Researcher: This site on the target, a holin, is largely greasy helix with scattered polar groups. How does a helical minibinder cover such a surface while satisfying the polar atoms it buries?

Target sequence: MKMTDKTYDTLKFIAQIALPAAGTFYFALATIWGLPYGEQIVGTITAADAFLGALLGISTAQHNKEL

Starting binder: SAMIRAAILGIIHMTREIMKKLKKLVERGEKLEDVRRAVELLIADTNRMIDFVDPSDVDLVNRLKENRRELRELLAETERAIAAQN

This is the structural model for those sequences.
């Protein structure tokens, strides 16, 4: 698979940092504002993140103890 | 890259704004179990960023560690508030 180092680094950042943070921010805002479906949306983001990690050949495994 | 660094600074800023709002919920004793979970997730995100950033970027590392310290303080406050209700 041909991929530039810059593209890989960006996708790695998205998979390892940005997507988990997006899920966290949604859950936190749902708590603050009383929005429904916080866990379901976080779960969906986590699944999408795992899929992206698999496509990149990197681990996006969550620590068991952190959630 | 400069774009990644800017994104991390944005996440740091948003985390601080969320901390302010979560702290108000803790002070009012509201939704404490959900607040505890949100703070735990924020700590995990911050730990991932500390592991991700170039250790030579001392300013960014220090900002992340300061956020982590404040989040850990909020977690302890939240756990004390939960204990006081039980």
């Amino acid at each position: 698979m041909k991929m530039t180092d810059k593209t890989y680094d960006t996708l790695k950042f998205i998979a390892q940092i940005a997507l988990p943070a997006a899920g966290t921010f949604y859950f936190a805002l749902a708590t603050i504002w009383g929005l429904p479906y916080g866990e379901q949306i976080v779960g969906t983001i986590t699944a999408a993140d795992a899929f992206l990690g698999a496509l990149l050949g990197i681990s996006t495994a969550q620590h068991n103890k952190e959630l | 890259s400069a774009m990644i660094r800017a994104a991390i600074l944005g996440i740091i800023h948003m985390t601080r704004e969320i901390m302010k709002k979560l702290k108000k919920l803790v002070e009012r004793g509201e939704k404490l179990e959900d607040v505890r979970r949100a703070v735990e997730l924020l700590i995990a995100d911050t730990n991932r960023m500390i592991d991700f950033v170039d250790p030579s970027d001392v300013d960014l590392v220090n900002r992340l560690k300061e956020n982590r310290r404040e989040l850990r303080e909020l977690l302890a406050e939240t756990e004390r508030a939960i204990a006081a209700q039980n």

Modeller: Every structure and binding effect here is inferred by computation, not observed. Two binder helices lie along the target, from its Phe13 to its Ile32. Each mutant is built on the current lead and compared with it.

Researcher: Take p.Leu25Met/p.Lys31Leu/p.Val35Ile. In the binder, first-helix Leu25 contacts target Ile32, loop Lys31 hydrogen-bonds to target Thr31's backbone, and second-helix Val35 grazes that threonine.

Modeller: It ranks lower. The replacements keep the same neighbours, but leucine cannot make lysine's hydrogen bond, which may contribute.

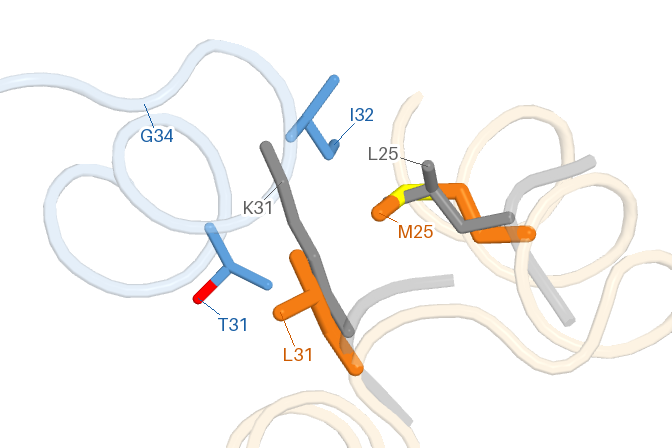
Binder p.Lys31Leu/p.Leu25Met near target Thr31 and Ile32, with old side chains gray, new ones orange and target residues blue. Each close-up shows one of several predicted models, with close polar atoms joined by dashes; some don't hold up in repeat predictions, and the text doesn't count them.

Researcher: And p.Arg37Gln/p.Leu41Pro/p.Phe52Leu, along the second helix? Arg37 pairs with target Glu39, Leu41 covers target Thr24 and Phe27, and Phe52 meets target Lys12, Phe13 and Ile17.

Modeller: The set is predicted to be harmless, so the lead stays. The salt bridge and the contacts with target Lys12 and, from position 41, Phe27 disappear. These losses, and a proline within a helix, leave the tie unexplained.

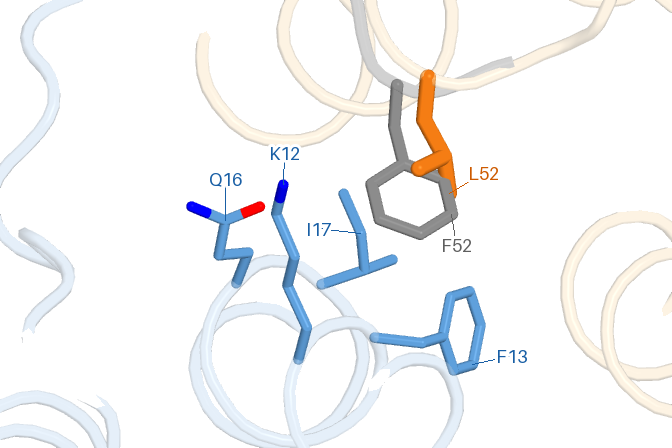
Binder p.Phe52Leu near target Lys12, Phe13 and Ile17.

Researcher: What about p.Lys31Thr/p.Leu41His/p.Asp45Gln? Besides those Lys31 and Leu41 contacts, it alters second-helix Asp45, which hydrogen-bonds to target Thr24.

Modeller: It comes out behind in the prediction. Gln45 bonds to the backbone of target Ile17 and Ala21, but the bonds to target Thr24 and Thr31 vanish, perhaps a poor trade.

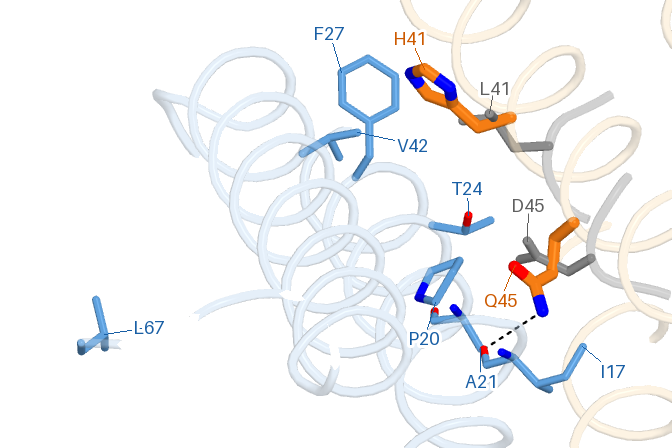
Binder p.Asp45Gln/p.Leu41His near target Ile17, Ala21, Thr24 and Phe27.

Researcher: In p.Ile8Tyr/p.Lys21Asn, the original first-helix residues rest on target Phe13 and Ile32, respectively.

Modeller: This is a poorer predicted binder. Both contacts persist, while binder Asp45 loses some packing. Asparagine may offer target Ile32 less greasy surface than lysine's long stem.

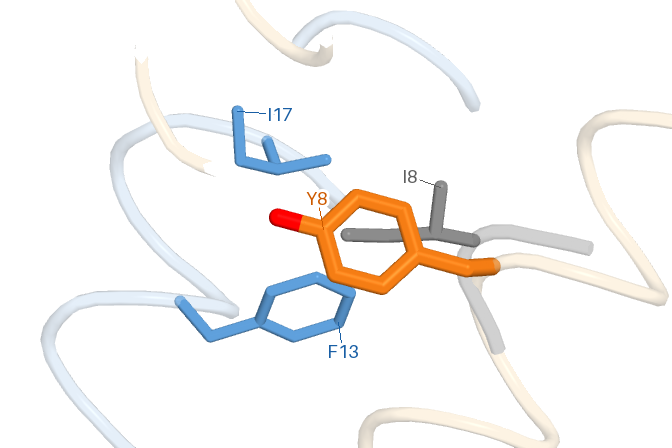
Binder p.Ile8Tyr near target Phe13 and Ile17.

Researcher: How does p.Ala7Lys/p.Lys21Arg/p.Leu22Phe fare? First-helix Ala7 touches target Phe13, and the other two touch target Ile32.

Modeller: It ranks about level, leaving the lead unchanged. Phe22 also reaches target Ala28 and Thr31, but binder Leu25 leaves target Ile32, so gains and losses may cancel.

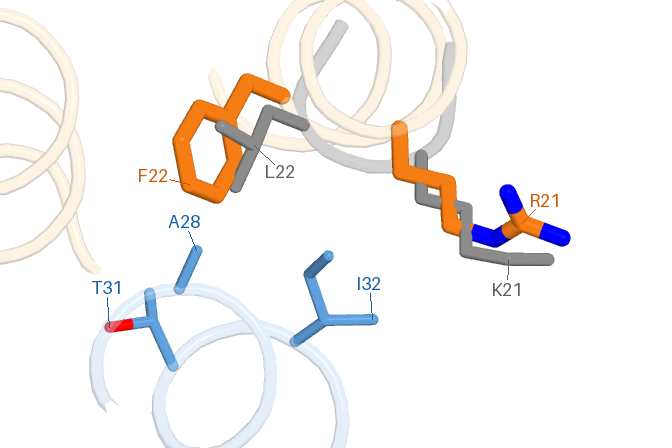
Binder p.Leu22Phe/p.Lys21Arg near target Ala28, Thr31 and Ile32.

Researcher: Consider p.Val35His/p.Asp45Ser. Val35 skims target Thr31, while Asp45 sits against target Ala21 and bonds to target Thr24.

Modeller: The pair is predicted to be harmful. His35 remains peripheral, and Ser45 seems too short to keep the hydrogen bond.

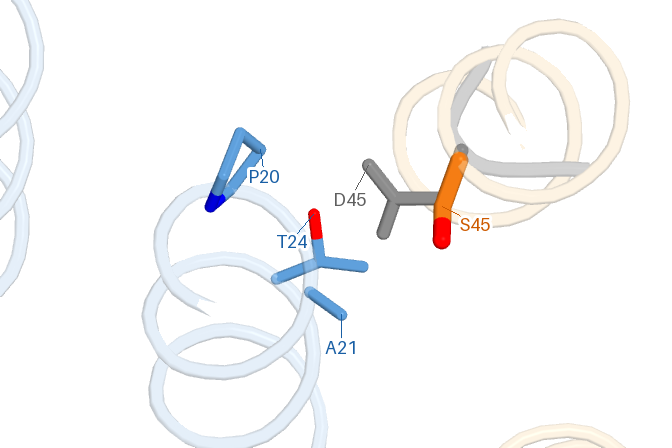
Binder p.Asp45Ser near target Ala21 and Thr24.

Researcher: In p.Ala7Ile/p.Met14Val/p.Leu25Glu, the first helix changes where it meets target Phe13, Phe25 and Ile32, respectively.

Modeller: That ranks far lower. Ile7 and Val14 retain their partners, but Glu25 hardly reaches target Ile32. A charge replacing that hydrophobic contact is a plausible cause, though not an isolated one.

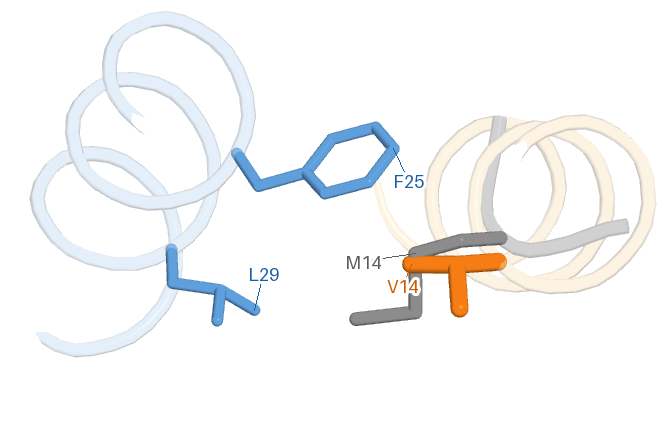
Binder p.Met14Val near target Phe25 and Leu29.

Researcher: What of p.Ile4Tyr/p.Arg48Met? First-helix Ile4 leans on target Phe13, and second-helix Arg48 hydrogen-bonds to target Gln62.

Modeller: It comes out ahead in the prediction and becomes the current lead. Tyr4 keeps target Phe13 and adds hydrogen bonds to target Thr10, while Met48 settles against target Gln16 and Ile17. Either the polar anchoring or the nonpolar packing could be responsible.

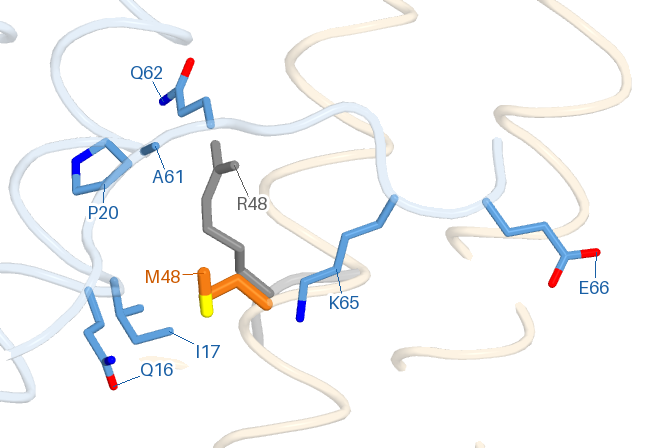
Binder p.Arg48Met near target Gln16, Ile17 and Gln62.

Researcher: Now p.Ile18Leu/p.Leu41Val. First-helix Ile18 contacts target Phe25 and Ala28, and Leu41 spans target Thr24 and Phe27.

Modeller: The mutant ranks lower. Leu18 adds target Leu29, and Val41 loses target Phe27. The proline mutant lost that contact without penalty, so the contacts give no clear explanation.

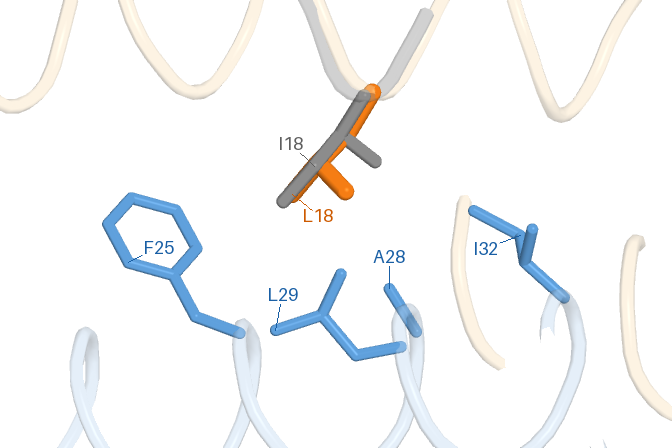
Binder p.Ile18Leu near target Phe25, Ala28 and Leu29.

Researcher: And p.Ala7Pro/p.Met14Phe/p.Leu42Val? Ala7 meets target Phe13, while Met14 and second-helix Leu42 share target Phe25.

Modeller: The prediction is essentially unchanged, as is the lead. Val42 withdraws from target Phe25, but the larger Phe14 covers it and target Leu29, possibly compensating.

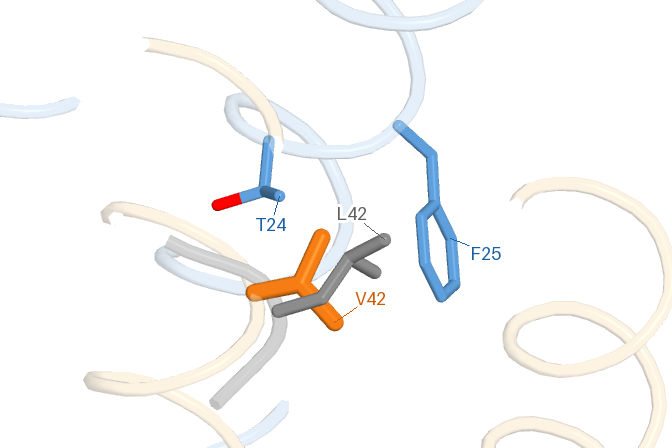
Binder p.Leu42Val near target Thr24 and Phe25.

Researcher: Take p.Leu22Thr/p.Ala38Ser/p.Leu41Phe. Leu22 touches target Ile32, second-helix Ala38 faces target Phe27 and Ala28, and Leu41 lies on target Thr24 and Phe27.

Modeller: This is a better predicted binder and takes over as the current lead. Thr22 and Ser38 keep the old contacts, while Phe41 extends to target Val42 and His63. Its broad ring may fill space that leucine leaves open, though the three mutations share the credit.

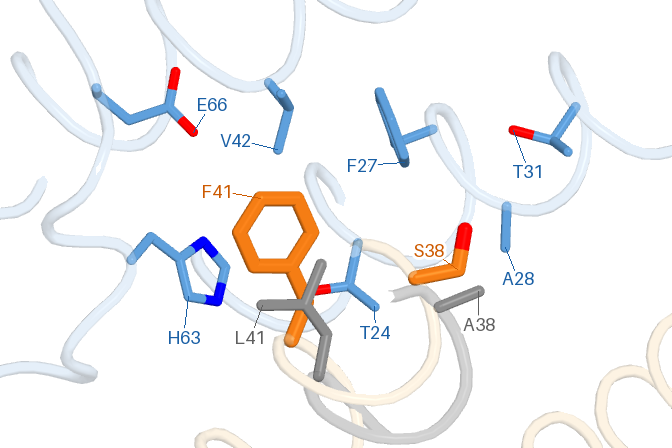
Binder p.Leu41Phe/p.Ala38Ser near target Thr24, Phe27, Ala28, Val42 and His63.

Researcher: What about p.Tyr4Asp/p.Leu25Val/p.Arg37Ile? Tyr4 bonds to target Asp9 and Thr10, Leu25 contacts target Ile32, and Arg37 pairs with target Glu39.

Modeller: It falls behind in the prediction. The hydrogen bonds and salt bridge go, though Val25 still touches target Ile32. Placing Asp4 near the acidic target Asp9 may also be unfavorable.

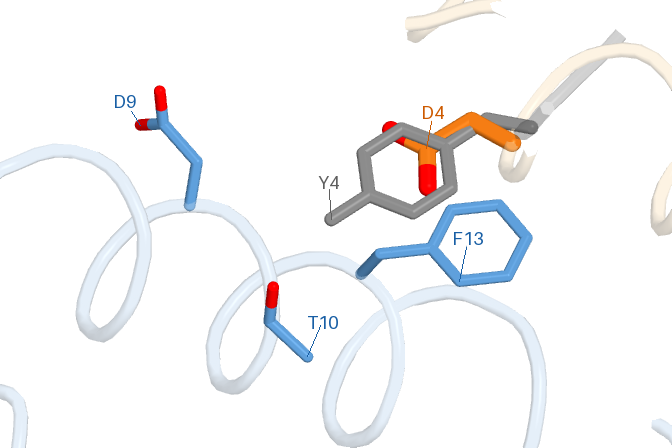
Binder p.Tyr4Asp near target Asp9, Thr10 and Phe13.

Researcher: In p.Ser38Val/p.Phe41Leu/p.Met48Arg, Ser38 starts against target Phe27 and Ala28, Phe41 reaches target Val42 and His63, and Met48 contacts target Gln16, Thr60 and Ala61.

Modeller: These are predicted to be very harmful together. Leu41 retains only target Thr24, and Arg48 shifts to target Pro20 and His63. Reduced packing probably matters, and branched Val38 may crowd its spot.

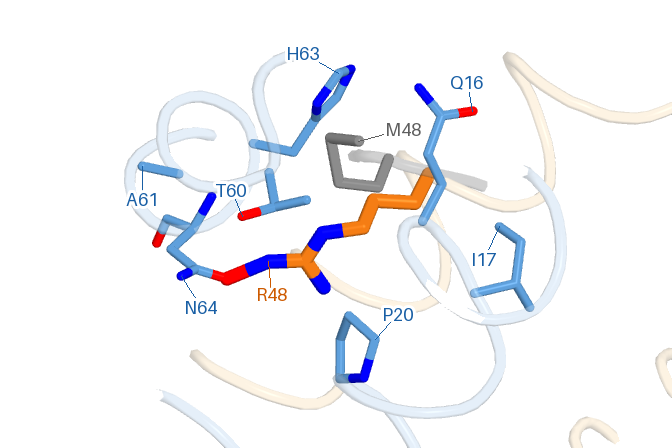
Binder p.Met48Arg near target Gln16, Pro20, Thr60, Ala61 and His63.

Researcher: And p.Leu25Arg/p.Ser38Thr? Leu25 sits on target Ile32, and Ser38 on target Phe27 and Ala28.

Modeller: It ranks much lower. Arg25 gains a bond to target Ile32's backbone, but binder Thr22, Lys31 and Asp34 each lose packing. Threonine branches like valine and may push the helices apart, although the arginine could also be responsible.

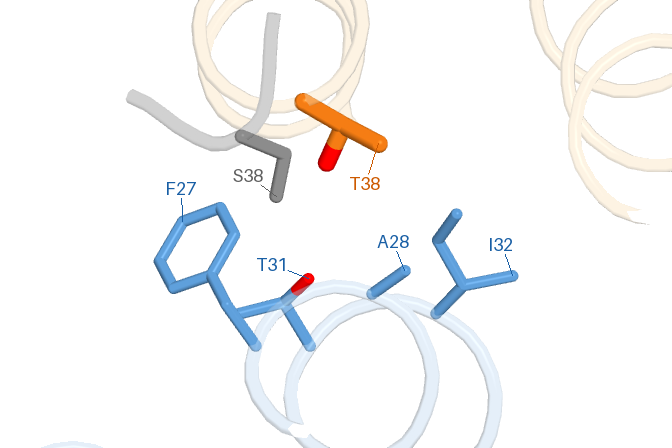
Binder p.Ser38Thr near target Phe27 and Ala28.

Researcher: How about p.Tyr4Asn/p.Met49Tyr? Tyr4 has its bonds to target Asp9 and Thr10, and second-helix Met49 contacts target Ile17.

Modeller: The pair is predicted to be harmless, without displacing the lead. Asn4 keeps only target Phe13, and Tyr49 stays on target Ile17, now joined by binder Ile8. Tyr4's hydrogen bonds therefore seem dispensable, or replaceable by packing.

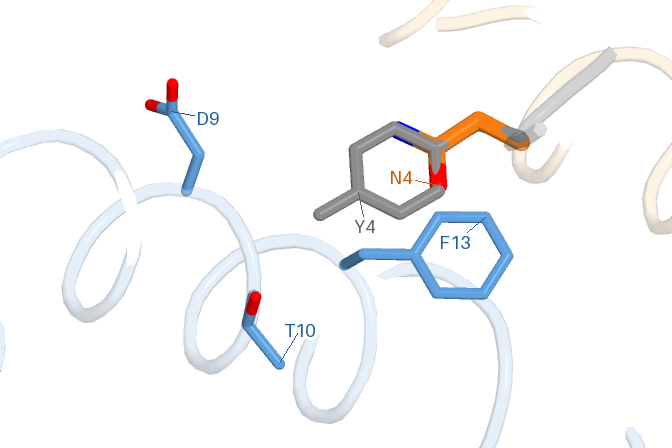
Binder p.Tyr4Asn near target Asp9, Thr10 and Phe13.

Researcher: Consider p.Ile18Leu/p.Arg37His. Ile18 lies on target Phe25 and Ala28, while Arg37 meets target Phe27 and Glu39.

Modeller: It is a poorer predicted binder. Leu18 again adds target Leu29, and His37 loses the salt bridge. Since the Gln37 mutant tolerates that loss, suspicion falls on leucine's shape at position 18, without proof.

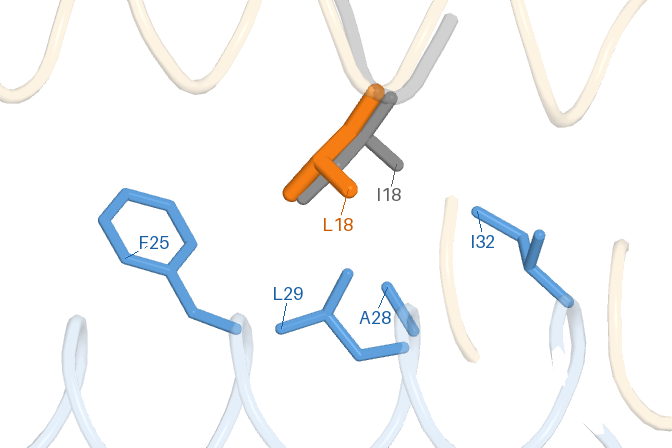
Binder p.Ile18Leu near target Phe25, Ala28 and Leu29.

Researcher: What happens with p.Tyr4Leu/p.Ala44Ile/p.Asp45Lys? Tyr4 bonds to target Asp9 and Thr10, second-helix Ala44 brushes target Gln62 and His63, and Asp45 bonds to target Thr24 and His63.

Modeller: It comes out far behind, and the prediction cannot place the binder reliably, so no new contacts can be trusted. Reversing the charge at position 45 may disrupt its polar pairing.

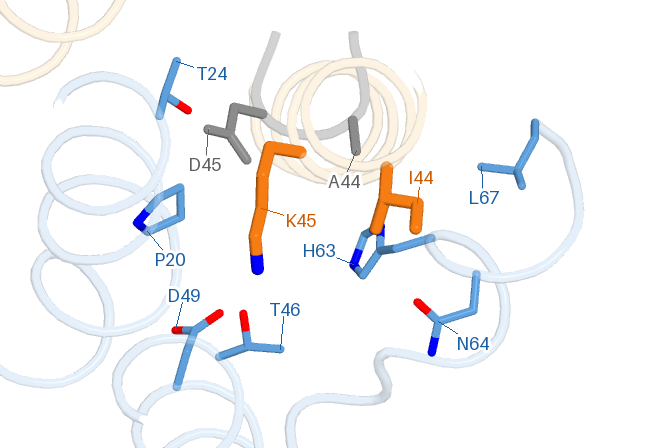
Binder p.Asp45Lys/p.Ala44Ile near target Pro20, Thr24 and His63.

Researcher: Which design is best overall?

Modeller: The one carrying p.Ile4Tyr/p.Leu22Thr/p.Ala38Ser/p.Leu41Phe/p.Arg48Met, which ranks higher than the start and has a confidently predicted interface.

Final binder: SAMYRAAILGIIHMTREIMKKTKKLVERGEKLEDVRRSVEFLIADTNMMIDFVDPSDVDLVNRLKENRRELRELLAETERAIAAQN

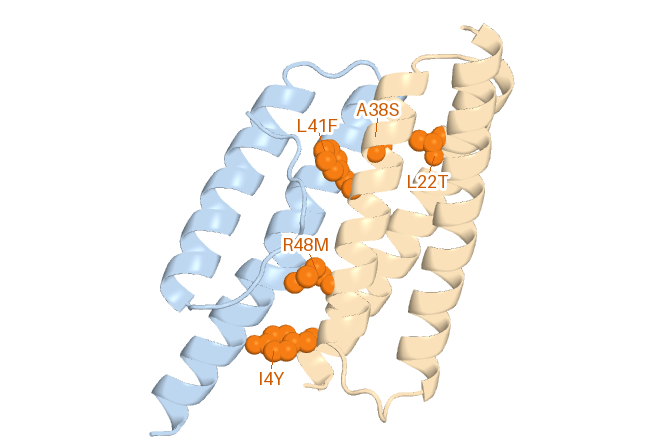
The final complex, with the target pale blue, the binder pale orange and side chains differing from the start as orange spheres.

Researcher: So what does this target want from a binder?

Modeller: The predictions favor nonpolar cover over target Phe13, Phe25 and Ile32, including binder Ile8, Ile11, Ile18 and Leu25. On the second helix, they favor a small residue at 38, phenylalanine at 41 beside target Phe27, Asp45 bonding to target Thr24 and His63, and methionine at 48. Tyrosine suits binder position 4 but appears replaceable.

They disfavor mutants that replace binder Leu25, especially with a charge, remove Lys31 or Asp45, put leucine at 18, or put a branched side chain at 38. Because the mutations all come in groups, each single-position preference remains an inference.